# Tuning an antibody against the sulfur carrier protein ThiS

The target was ThiS from Verrucomicrobiota: MSIQLNGKPHPLTAPITLSALLESLGLGGKPVVAELNGQPVLPRNFPSSQIQPGDSLEIITLAAGG

The starting binder was an antibody Fv: VH: QVQLQESGPGLVKPSETLSLTCTVSGGSISRGLYLWGWIRQPPGKGLEWIGSIFVVGIAHYNPSLKSRVTISVDTSKNQFSLKMNSMTAADTAVYYCARSSFVAHPSDPFRRSAYPDYWGQGTLVTVSS VL: QSALTQPPSVSGAPGQRVAISCTGSSALIGADSLFHWYQQLPRTAPKLLIYGNSKRASGVPDRFSGSQSGTSASLVITGLQPEDEADYFCQSNLPGTNVQVFGTGTKVTVL

Co-folded model of the target and the binder:
């Protein structure tokens, strides 16, 4: 089971929050913008936004990667 | 097909604030990850990027202009806007609004390069005493 | 100084090949930067020609091509046509940011 992350399969077998997903990608604490299933997600909603298997997620970092 | 149209005054007095609005049609500003931005061109000269904003409210500005520029979004009107304080004769230019898309960077899937893919027709703003 | 420098003008006869350089300042432009190109016909808005170094925008003839080497880029027009007489700008982003920078611009004259 997976999501589409920036157009590529990414393993996900159970729902998690967008904040938790970002932490797992090494992007925790980094400024990002995100779109979930075609809808931009407000940064204040990252902790409450659920990512489920089958979702489409686009992430763009706002600063040079780490 | 997305179209952009600038509106606002063509004449601004020195030291006053420029206010321009860009109306987007043929698509919703609330959908997708795009930068909505402003670029200017003094008559007979090159292009200068002013700044851009994501619909969620995150904005980026040209460092040389940052102290006097604000870009904002009004999703209910499908518009975004530019305010530029303390205008001088050097600010006389054609002002374009633009949408920027992203192309993926081959070395990092989360890094993308922004490029304006749709432009408004431009509006001349003259700063005259 | 400008982060992206272009020659002020280039010229060619119809049917010839012209190349426009976009020289990135190594202090400001990363070696893996992506470059984009715009055509601006007289008294009109710029139009996207090339994005991501070498990808042509929809409707752009294949006589326009782009390439990148190091911190620099090149736009090539083969089979030069009178309607190609215009200003051409390169554009990139400062590394690690969404700050967009345009090149100084090149006027192409068709002789």
């Amino acid at each position: 089971m997976s999501i589409q992350l920036n157009g590529k399969p990414h393993p996900l077998t159970a729902p998690i929050t967008l904040s938790a997903l970002l932490e797992s990608l090494g992007l925790g604490g980094k400024p990002v913008v995100a779109e979930l299933n075609g809808q931009p997600v407000l940064p204040r909603n990252f902790p409450s936004s659920q990512i489920q298997p089958g979702d489409s997620l686009e992430i763009i970092t706002l600063a040079a990667g780490g | 097909q997305v179209q952009l149209q600038e509106s606002g005054p063509g004449l601004v007095k020195p030291s006053e604030t420029l206010s321009l609005t860009c109306t987007v049609s043929g698509g919703s500003i609330s959908r997708g990850l795009y930068l909505w931005g402003w670029i200017r061109q003094p008559p007979g000269k090159g292009l200068e990027w002013i700044g851009s904003i994501f619909v969620v409210g995150i904005a980026h500005y040209n460092p040389s202009l940052k102290s006097r520029v604000t870009i904002s979004v009004d999703t209910s009107k499908n518009q975004f806007s530019l305010k530029m304080n303390s205008m001088t004769a050097a600010d006389t230019a054609v002002y374009y609004c633009a949408r920027s898309s992203f192309v993926a960077h081959p070395s990092d899937p989360f890094r993308r390069s922004a490029y304006p893919d749709y432009w408004g027709q431009g509006t001349l703003v003259t700063v005259s005493s | 100084q400008s982060a992206l420098t272009q020659p002020p003008s280039v010229s060619g006869a119809p049917g010839q090949r012209v190349a426009i350089s976009c020289t990135g300042s190594s202090a400001l432009i990363g070696a893996d930067s992506l470059f984009h190109w715009y055509q601006q016909l007289p008294r009109t808005a710029p139009k996207l020609l090339i994005y991501g170094n070498s990808k042509r925008a929809s409707g752009v003839p294949d006589r326009f091509s782009g390439s990148q080497s190091g911190t620099s880029a090149s736009l090539v027009i083969t089979g030069l046509q009178p309607e190609d007489e215009a200003d051409y700008f390169c554009q990139s982003n400062l590394p690690g940011t969404n700050v967009q920078v345009f090149g100084t611009g090149t006027k192409v004259t068709v002789l």

The site spanned the target's strands around Val33 to Glu35 and Glu58 to Thr61, plus neighboring loops and helical Leu25. The heavy chain (HC) dominated the starting interface, with the light chain (LC) at the margin. HC Leu33 lay across the strands, CDR-H2 covered target Pro40, Leu42 and Leu62, HC Phe110 sat among aliphatic side chains, and HC Arg112 paired with target Glu58.

Binder residues carry an HC or LC label, and numbering is sequential along each chain. All structures and binding effects here, however plausible, were computed rather than measured. Each mutant was built on, and compared with, the best design so far, called the parent sequence.

## 1. HC Phe102→His

Scoring placed HC Phe102→His far above the starting design in predicted binding, and it became the parent sequence. This CDR-H3 residue rested against target Ile60 with either ring, while HC Leu33 gained contact with target Pro40. A smaller, more polar ring may have let the loops settle better, but the contacts did not fully explain so large a gain.

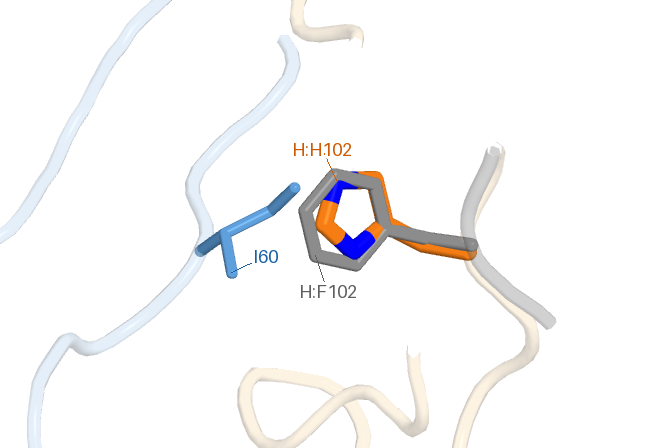
HC Phe102→His, with the old side chain in gray, the new one in orange and target Ile60 in blue. Here and below, any dashes link polar atoms that lie close in one sampled model; the discussion ignores those that don't recur across predictions.

## 2. HC Phe110→Leu

With HC Phe110→Leu applied, predicted binding was greatly reduced. The CDR-H3 phenylalanine had nestled among target Leu5, Asn6, Leu25, Leu27 and Ile59, its backbone hydrogen-bonded to target Thr61. Leucine only skimmed this surface and lost that bonding. Hydrophobicity alone seemed insufficient: the broad ring probably filled the hollow and held the backbone in place.

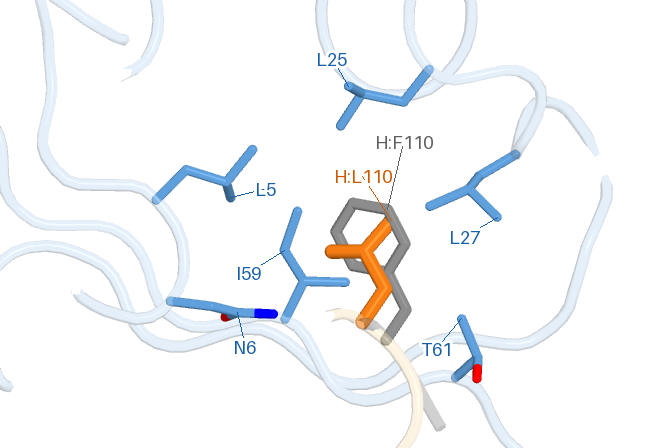
HC Phe110→Leu among target Leu5, Asn6, Leu25, Leu27, Ile59 and Thr61.

## 3. HC Leu33→Val/Phe110→Ile

The model said HC Leu33→Val/Phe110→Ile severely weakened the interface. In the parent sequence, HC Leu33 of CDR-H1 covered target Val33, Ala34, Glu35, Pro40, Glu58 and Ile60, while HC Phe110 filled its hollow. The mutant could not be placed reliably, so its contacts were unknown. Putting smaller, β-branched residues at both positions plausibly cost packing, though the blame could not be divided.

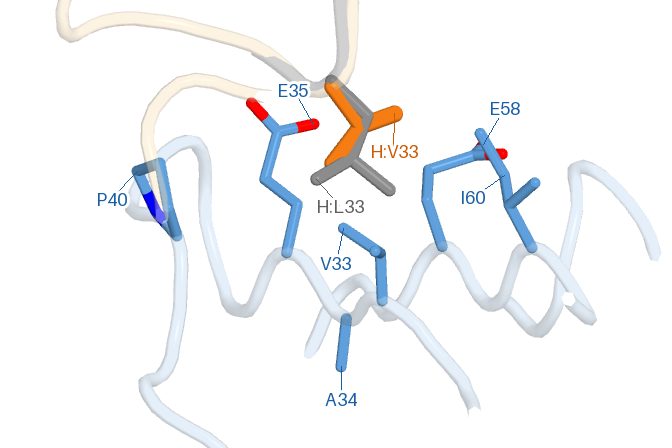
HC Leu33→Val with target Val33, Ala34, Glu35, Pro40, Glu58 and Ile60.

## 4. HC Gly32→Leu

HC Gly32→Leu ranked far below the parent sequence in predicted binding. This CDR-H1 glycine had hydrogen-bonded through its backbone to target Glu35 and Gly38. Leucine kept the Glu35 bond and added packing against target Val33, Glu35 and Pro40, but lost the Gly38 bond.

HC Arg31 traded target Gly38 for a salt bridge to Glu35, and HC Leu33 and HC Val55 both lost target Pro40. The added bulk apparently displaced contacts worth more than those it created.

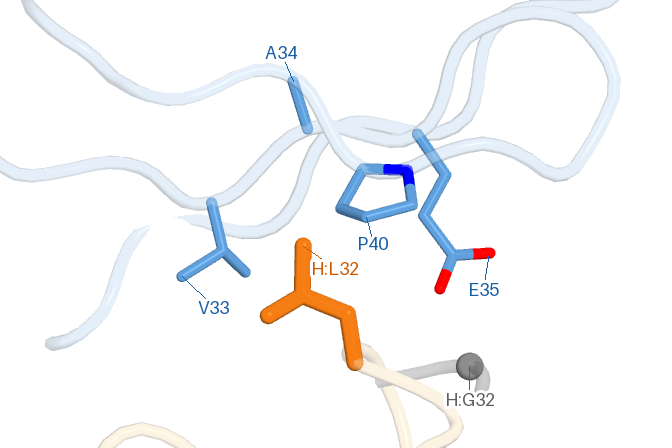
HC Gly32→Leu near target Val33, Ala34, Glu35 and Pro40, with the old binder laid onto the new pose.

## 5. HC Arg111→Lys

With HC Arg111→Lys in place, binding was predicted to hold steady, and the parent sequence was retained. Both residues merely brushed target Thr61 from CDR-H3, which probably explained the tolerance. A backbone hydrogen bond between LC Gly96 and target Ala64 disappeared at no evident cost.

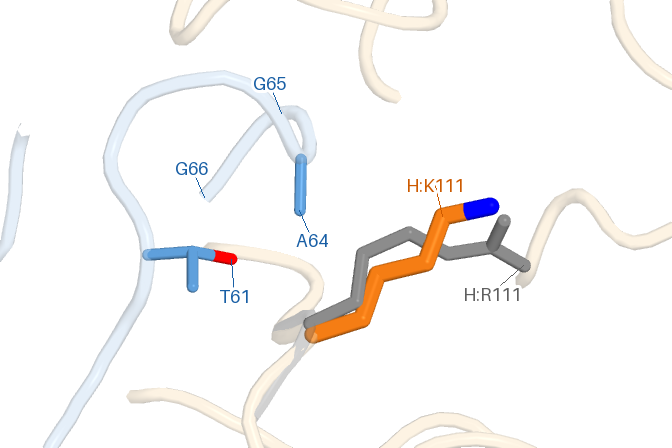
HC Arg111→Lys beside target Thr61, Ala64, Gly65 and Gly66.

## 6. HC Arg31→Asp

According to the model, HC Arg31→Asp weakened the interface sharply. Arginine had leaned on target Gly38 from CDR-H1, whereas aspartate found no lasting contact. Its shorter reach may have been responsible, along with a negative charge placed in a loop that bound acidic target Glu35.

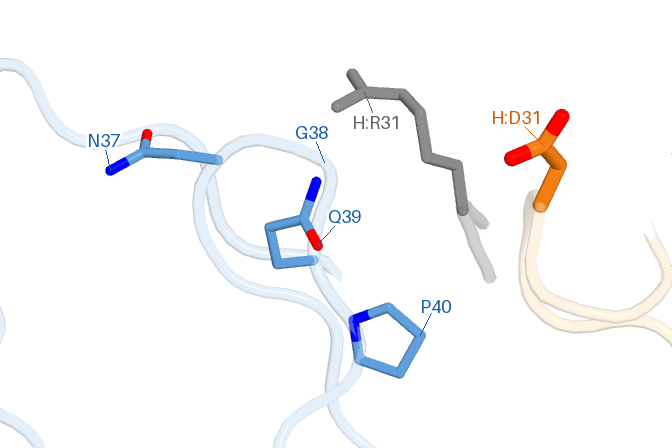
HC Arg31→Asp by target Asn37, Gly38, Gln39 and Pro40.

## 7. HC Ile58→Lys

Scoring put HC Ile58→Lys below the parent sequence in predicted binding. The CDR-H2 isoleucine had packed against target Leu62, but lysine made no stable contact. Other packing appeared, including HC Leu35 on target Leu62, yet HC Arg31 and HC Val55 lost their partners and HC Phe110 lost a hydrogen bond to target Thr61. A flexible, charged side chain seemed a poor match for this nonpolar spot.

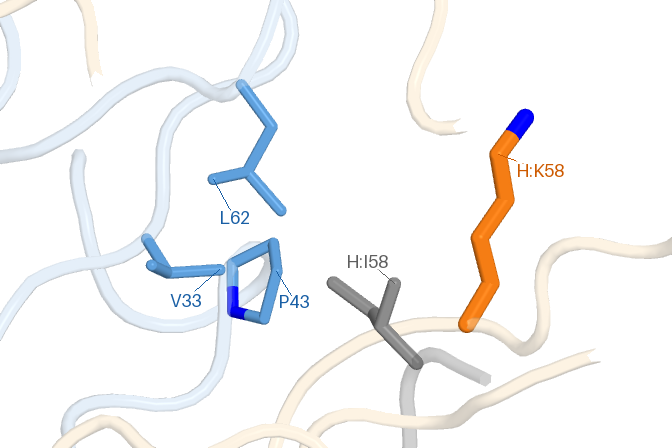
HC Ile58→Lys with target Val33, Pro43 and Leu62.

## 8. HC His60→Phe/LC Asn98→Lys

With HC His60→Phe/LC Asn98→Lys applied, predicted binding was enhanced, and both mutations entered the parent sequence. In CDR-H2, phenylalanine packed against target Leu62, which histidine had only grazed. In CDR-L3, the glancing contacts of asparagine with target Leu62 and Ala63 gave way to equally light ones from lysine to Ile60, Thr61 and Leu62. Better burial of target Leu62 was a plausible cause, but neither mutation was tested alone.

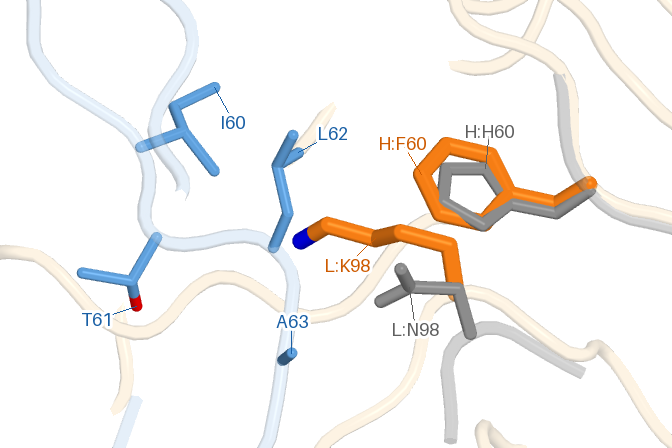
HC His60→Phe/LC Asn98→Lys around target Ile60, Thr61, Leu62 and Ala63.

## 9. HC Leu33→His/Phe110→Tyr

The model indicated that HC Leu33→His/Phe110→Tyr weakened the interface. Histidine gained a hydrogen bond to target Glu35 but gave up packing on target Val33, Ala34 and Pro40. Tyrosine preserved the backbone bonding to target Thr61 and most of the ring's contacts, losing target Leu25. Both mutations brought polar groups onto largely nonpolar surfaces, and either could have caused the decline.

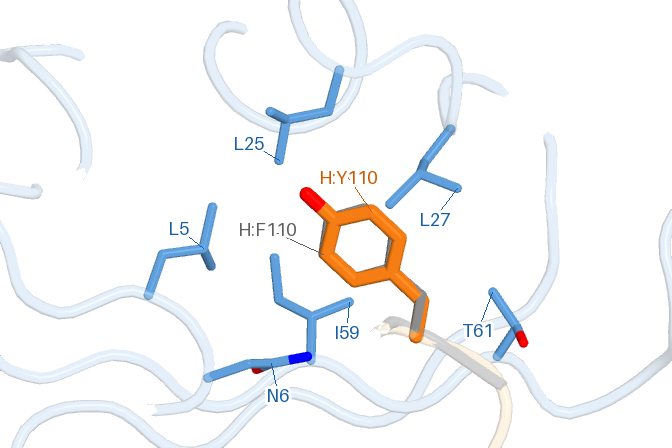
HC Phe110→Tyr among target Leu5, Asn6, Leu25, Leu27, Ile59 and Thr61.

## 10. HC Asp108→Asn

HC Asp108→Asn came out level with the parent sequence in predicted binding and was not kept. The CDR-H3 aspartate had lightly touched target Gly65 and Gly66, and asparagine just reached Gly66. The charge seemed to matter little beside the target's tail.

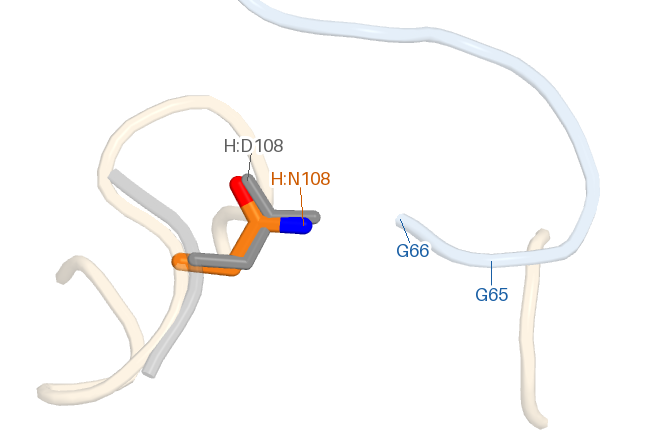
HC Asp108→Asn near target Gly65 and Gly66.

## 11. HC Pro109→Tyr

With HC Pro109→Tyr introduced, expected binding was maintained, and the parent sequence stayed unchanged. Tyrosine kept this CDR-H3 position's backbone hydrogen bond to target Asn6, added one to the backbone of target Leu5, and lay against Leu5, Asn6 and Lys8. Meanwhile, HC Arg112 lost its salt bridge to target Glu58, so gains and losses may have canceled.

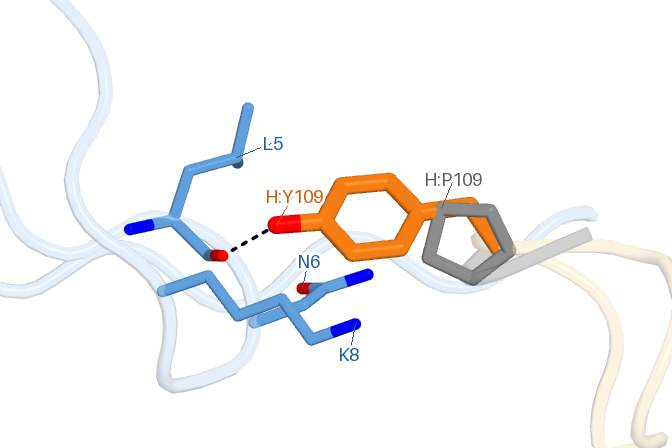
HC Pro109→Tyr beside target Leu5, Asn6 and Lys8.

## 12. HC Arg112→Lys

The model said HC Arg112→Lys strengthened the interface, and the mutation was carried forward. Like arginine, lysine reached from CDR-H3 to form a salt bridge with target Glu58 and rest on Ile60. Elsewhere, HC Arg31 gained a hydrogen bond to target Gln39. The slimmer cation may have eased the overall fit, though its own contacts showed no clear advantage.

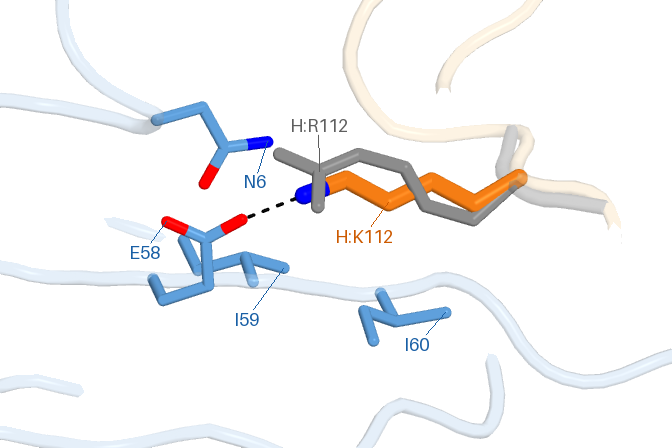
HC Arg112→Lys with target Asn6, Glu58, Ile59 and Ile60.

## 13. HC Lys112→Gln

Scoring left HC Lys112→Gln below the parent sequence in predicted binding. Glutamine stayed on target Ile60 and hydrogen-bonded to Ile59 and Thr61, while LC Lys98 also bonded to target Thr61. However, the salt bridge to target Glu58 vanished, as did CDR-H1's hold on target Gly38 and Gln39. Neutral hydrogen bonds apparently could not make up for the charge pair and those loop contacts.

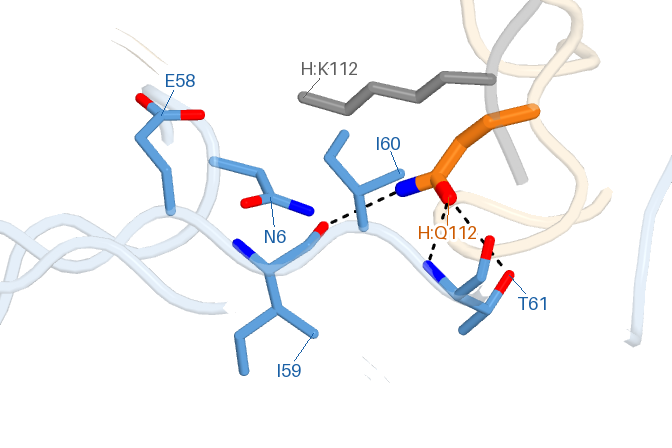
HC Lys112→Gln with target Asn6, Glu58, Ile59, Ile60 and Thr61.

## 14. HC Ser30→Met/Phe54→Val

With HC Ser30→Met/Phe54→Val applied, predicted binding fell steeply. Methionine, like serine, made only marginal contact near target Pro40. The CDR-H2 phenylalanine had bridged target Val33 and Leu62, whereas valine scarcely reached Val33. CDR-H1 also lost its hydrogen bonds to target Gly38 and Gln39. The missing ring was a likely contributor, but methionine could have disturbed its own loop too.

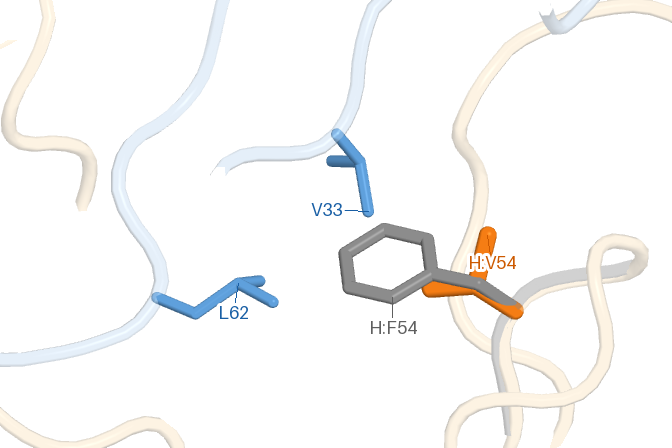
HC Phe54→Val beside target Val33 and Leu62.

## 15. LC Gly96→Tyr

In the model, LC Gly96→Tyr left binding about the same, and it was not adopted. This CDR-L3 glycine had skirted target Ala63 and Ala64, and tyrosine settled against Ala64. Extra contact with the target's probably mobile tail seemed to offer little.

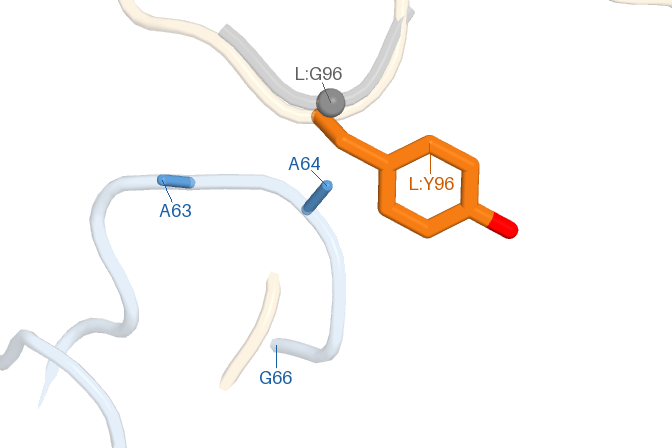
LC Gly96→Tyr near target Ala63, Ala64 and Gly66.

## What ThiS wanted from a binder

The best design was mutant 12, which combined HC His60→Phe/Phe102→His/Arg112→Lys with LC Asn98→Lys. It was predicted to bind far better than the starting design, and its interface was modeled with confidence.

Its sequence was: VH: QVQLQESGPGLVKPSETLSLTCTVSGGSISRGLYLWGWIRQPPGKGLEWIGSIFVVGIAFYNPSLKSRVTISVDTSKNQFSLKMNSMTAADTAVYYCARSSHVAHPSDPFRKSAYPDYWGQGTLVTVSS VL: QSALTQPPSVSGAPGQRVAISCTGSSALIGADSLFHWYQQLPRTAPKLLIYGNSKRASGVPDRFSGSQSGTSASLVITGLQPEDEADYFCQSNLPGTKVQVFGTGTKVTVL

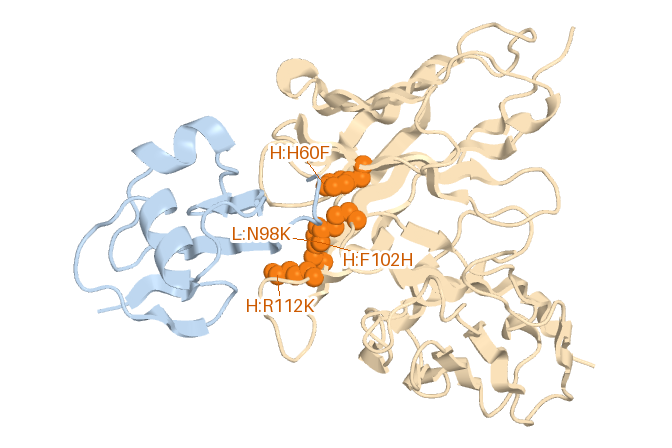
The final complex, with ThiS in pale blue, the binder in pale orange and the mutated side chains as orange spheres.

The predictions favored a nonpolar core supplied by the heavy chain. Phenylalanine at HC 110 suited the hollow lined by target Leu5, Leu25, Leu27 and Ile59, and isoleucine at HC 58 suited target Leu62. HC Leu33 across the strands and the rings of HC Phe54 and HC Phe60 around target Leu62 also appeared valuable, although that evidence came from paired mutations.

Around this core, the predictions preferred histidine over phenylalanine at HC 102, beside target Ile60, and a positive charge at HC 112, ideally lysine, opposite target Glu58. They also favored HC Arg31 and the compact HC Gly32 next to target Glu35, Gly38 and Gln39.

The changes to avoid, by these predictions, were smaller or more polar core residues, bulk at HC 32, an acid at HC 31 and loss of the charge at HC 112. HC 108, HC 109, HC 111 and LC 96 tolerated the mutations tried, but none of those improved predicted binding, even when they added contacts.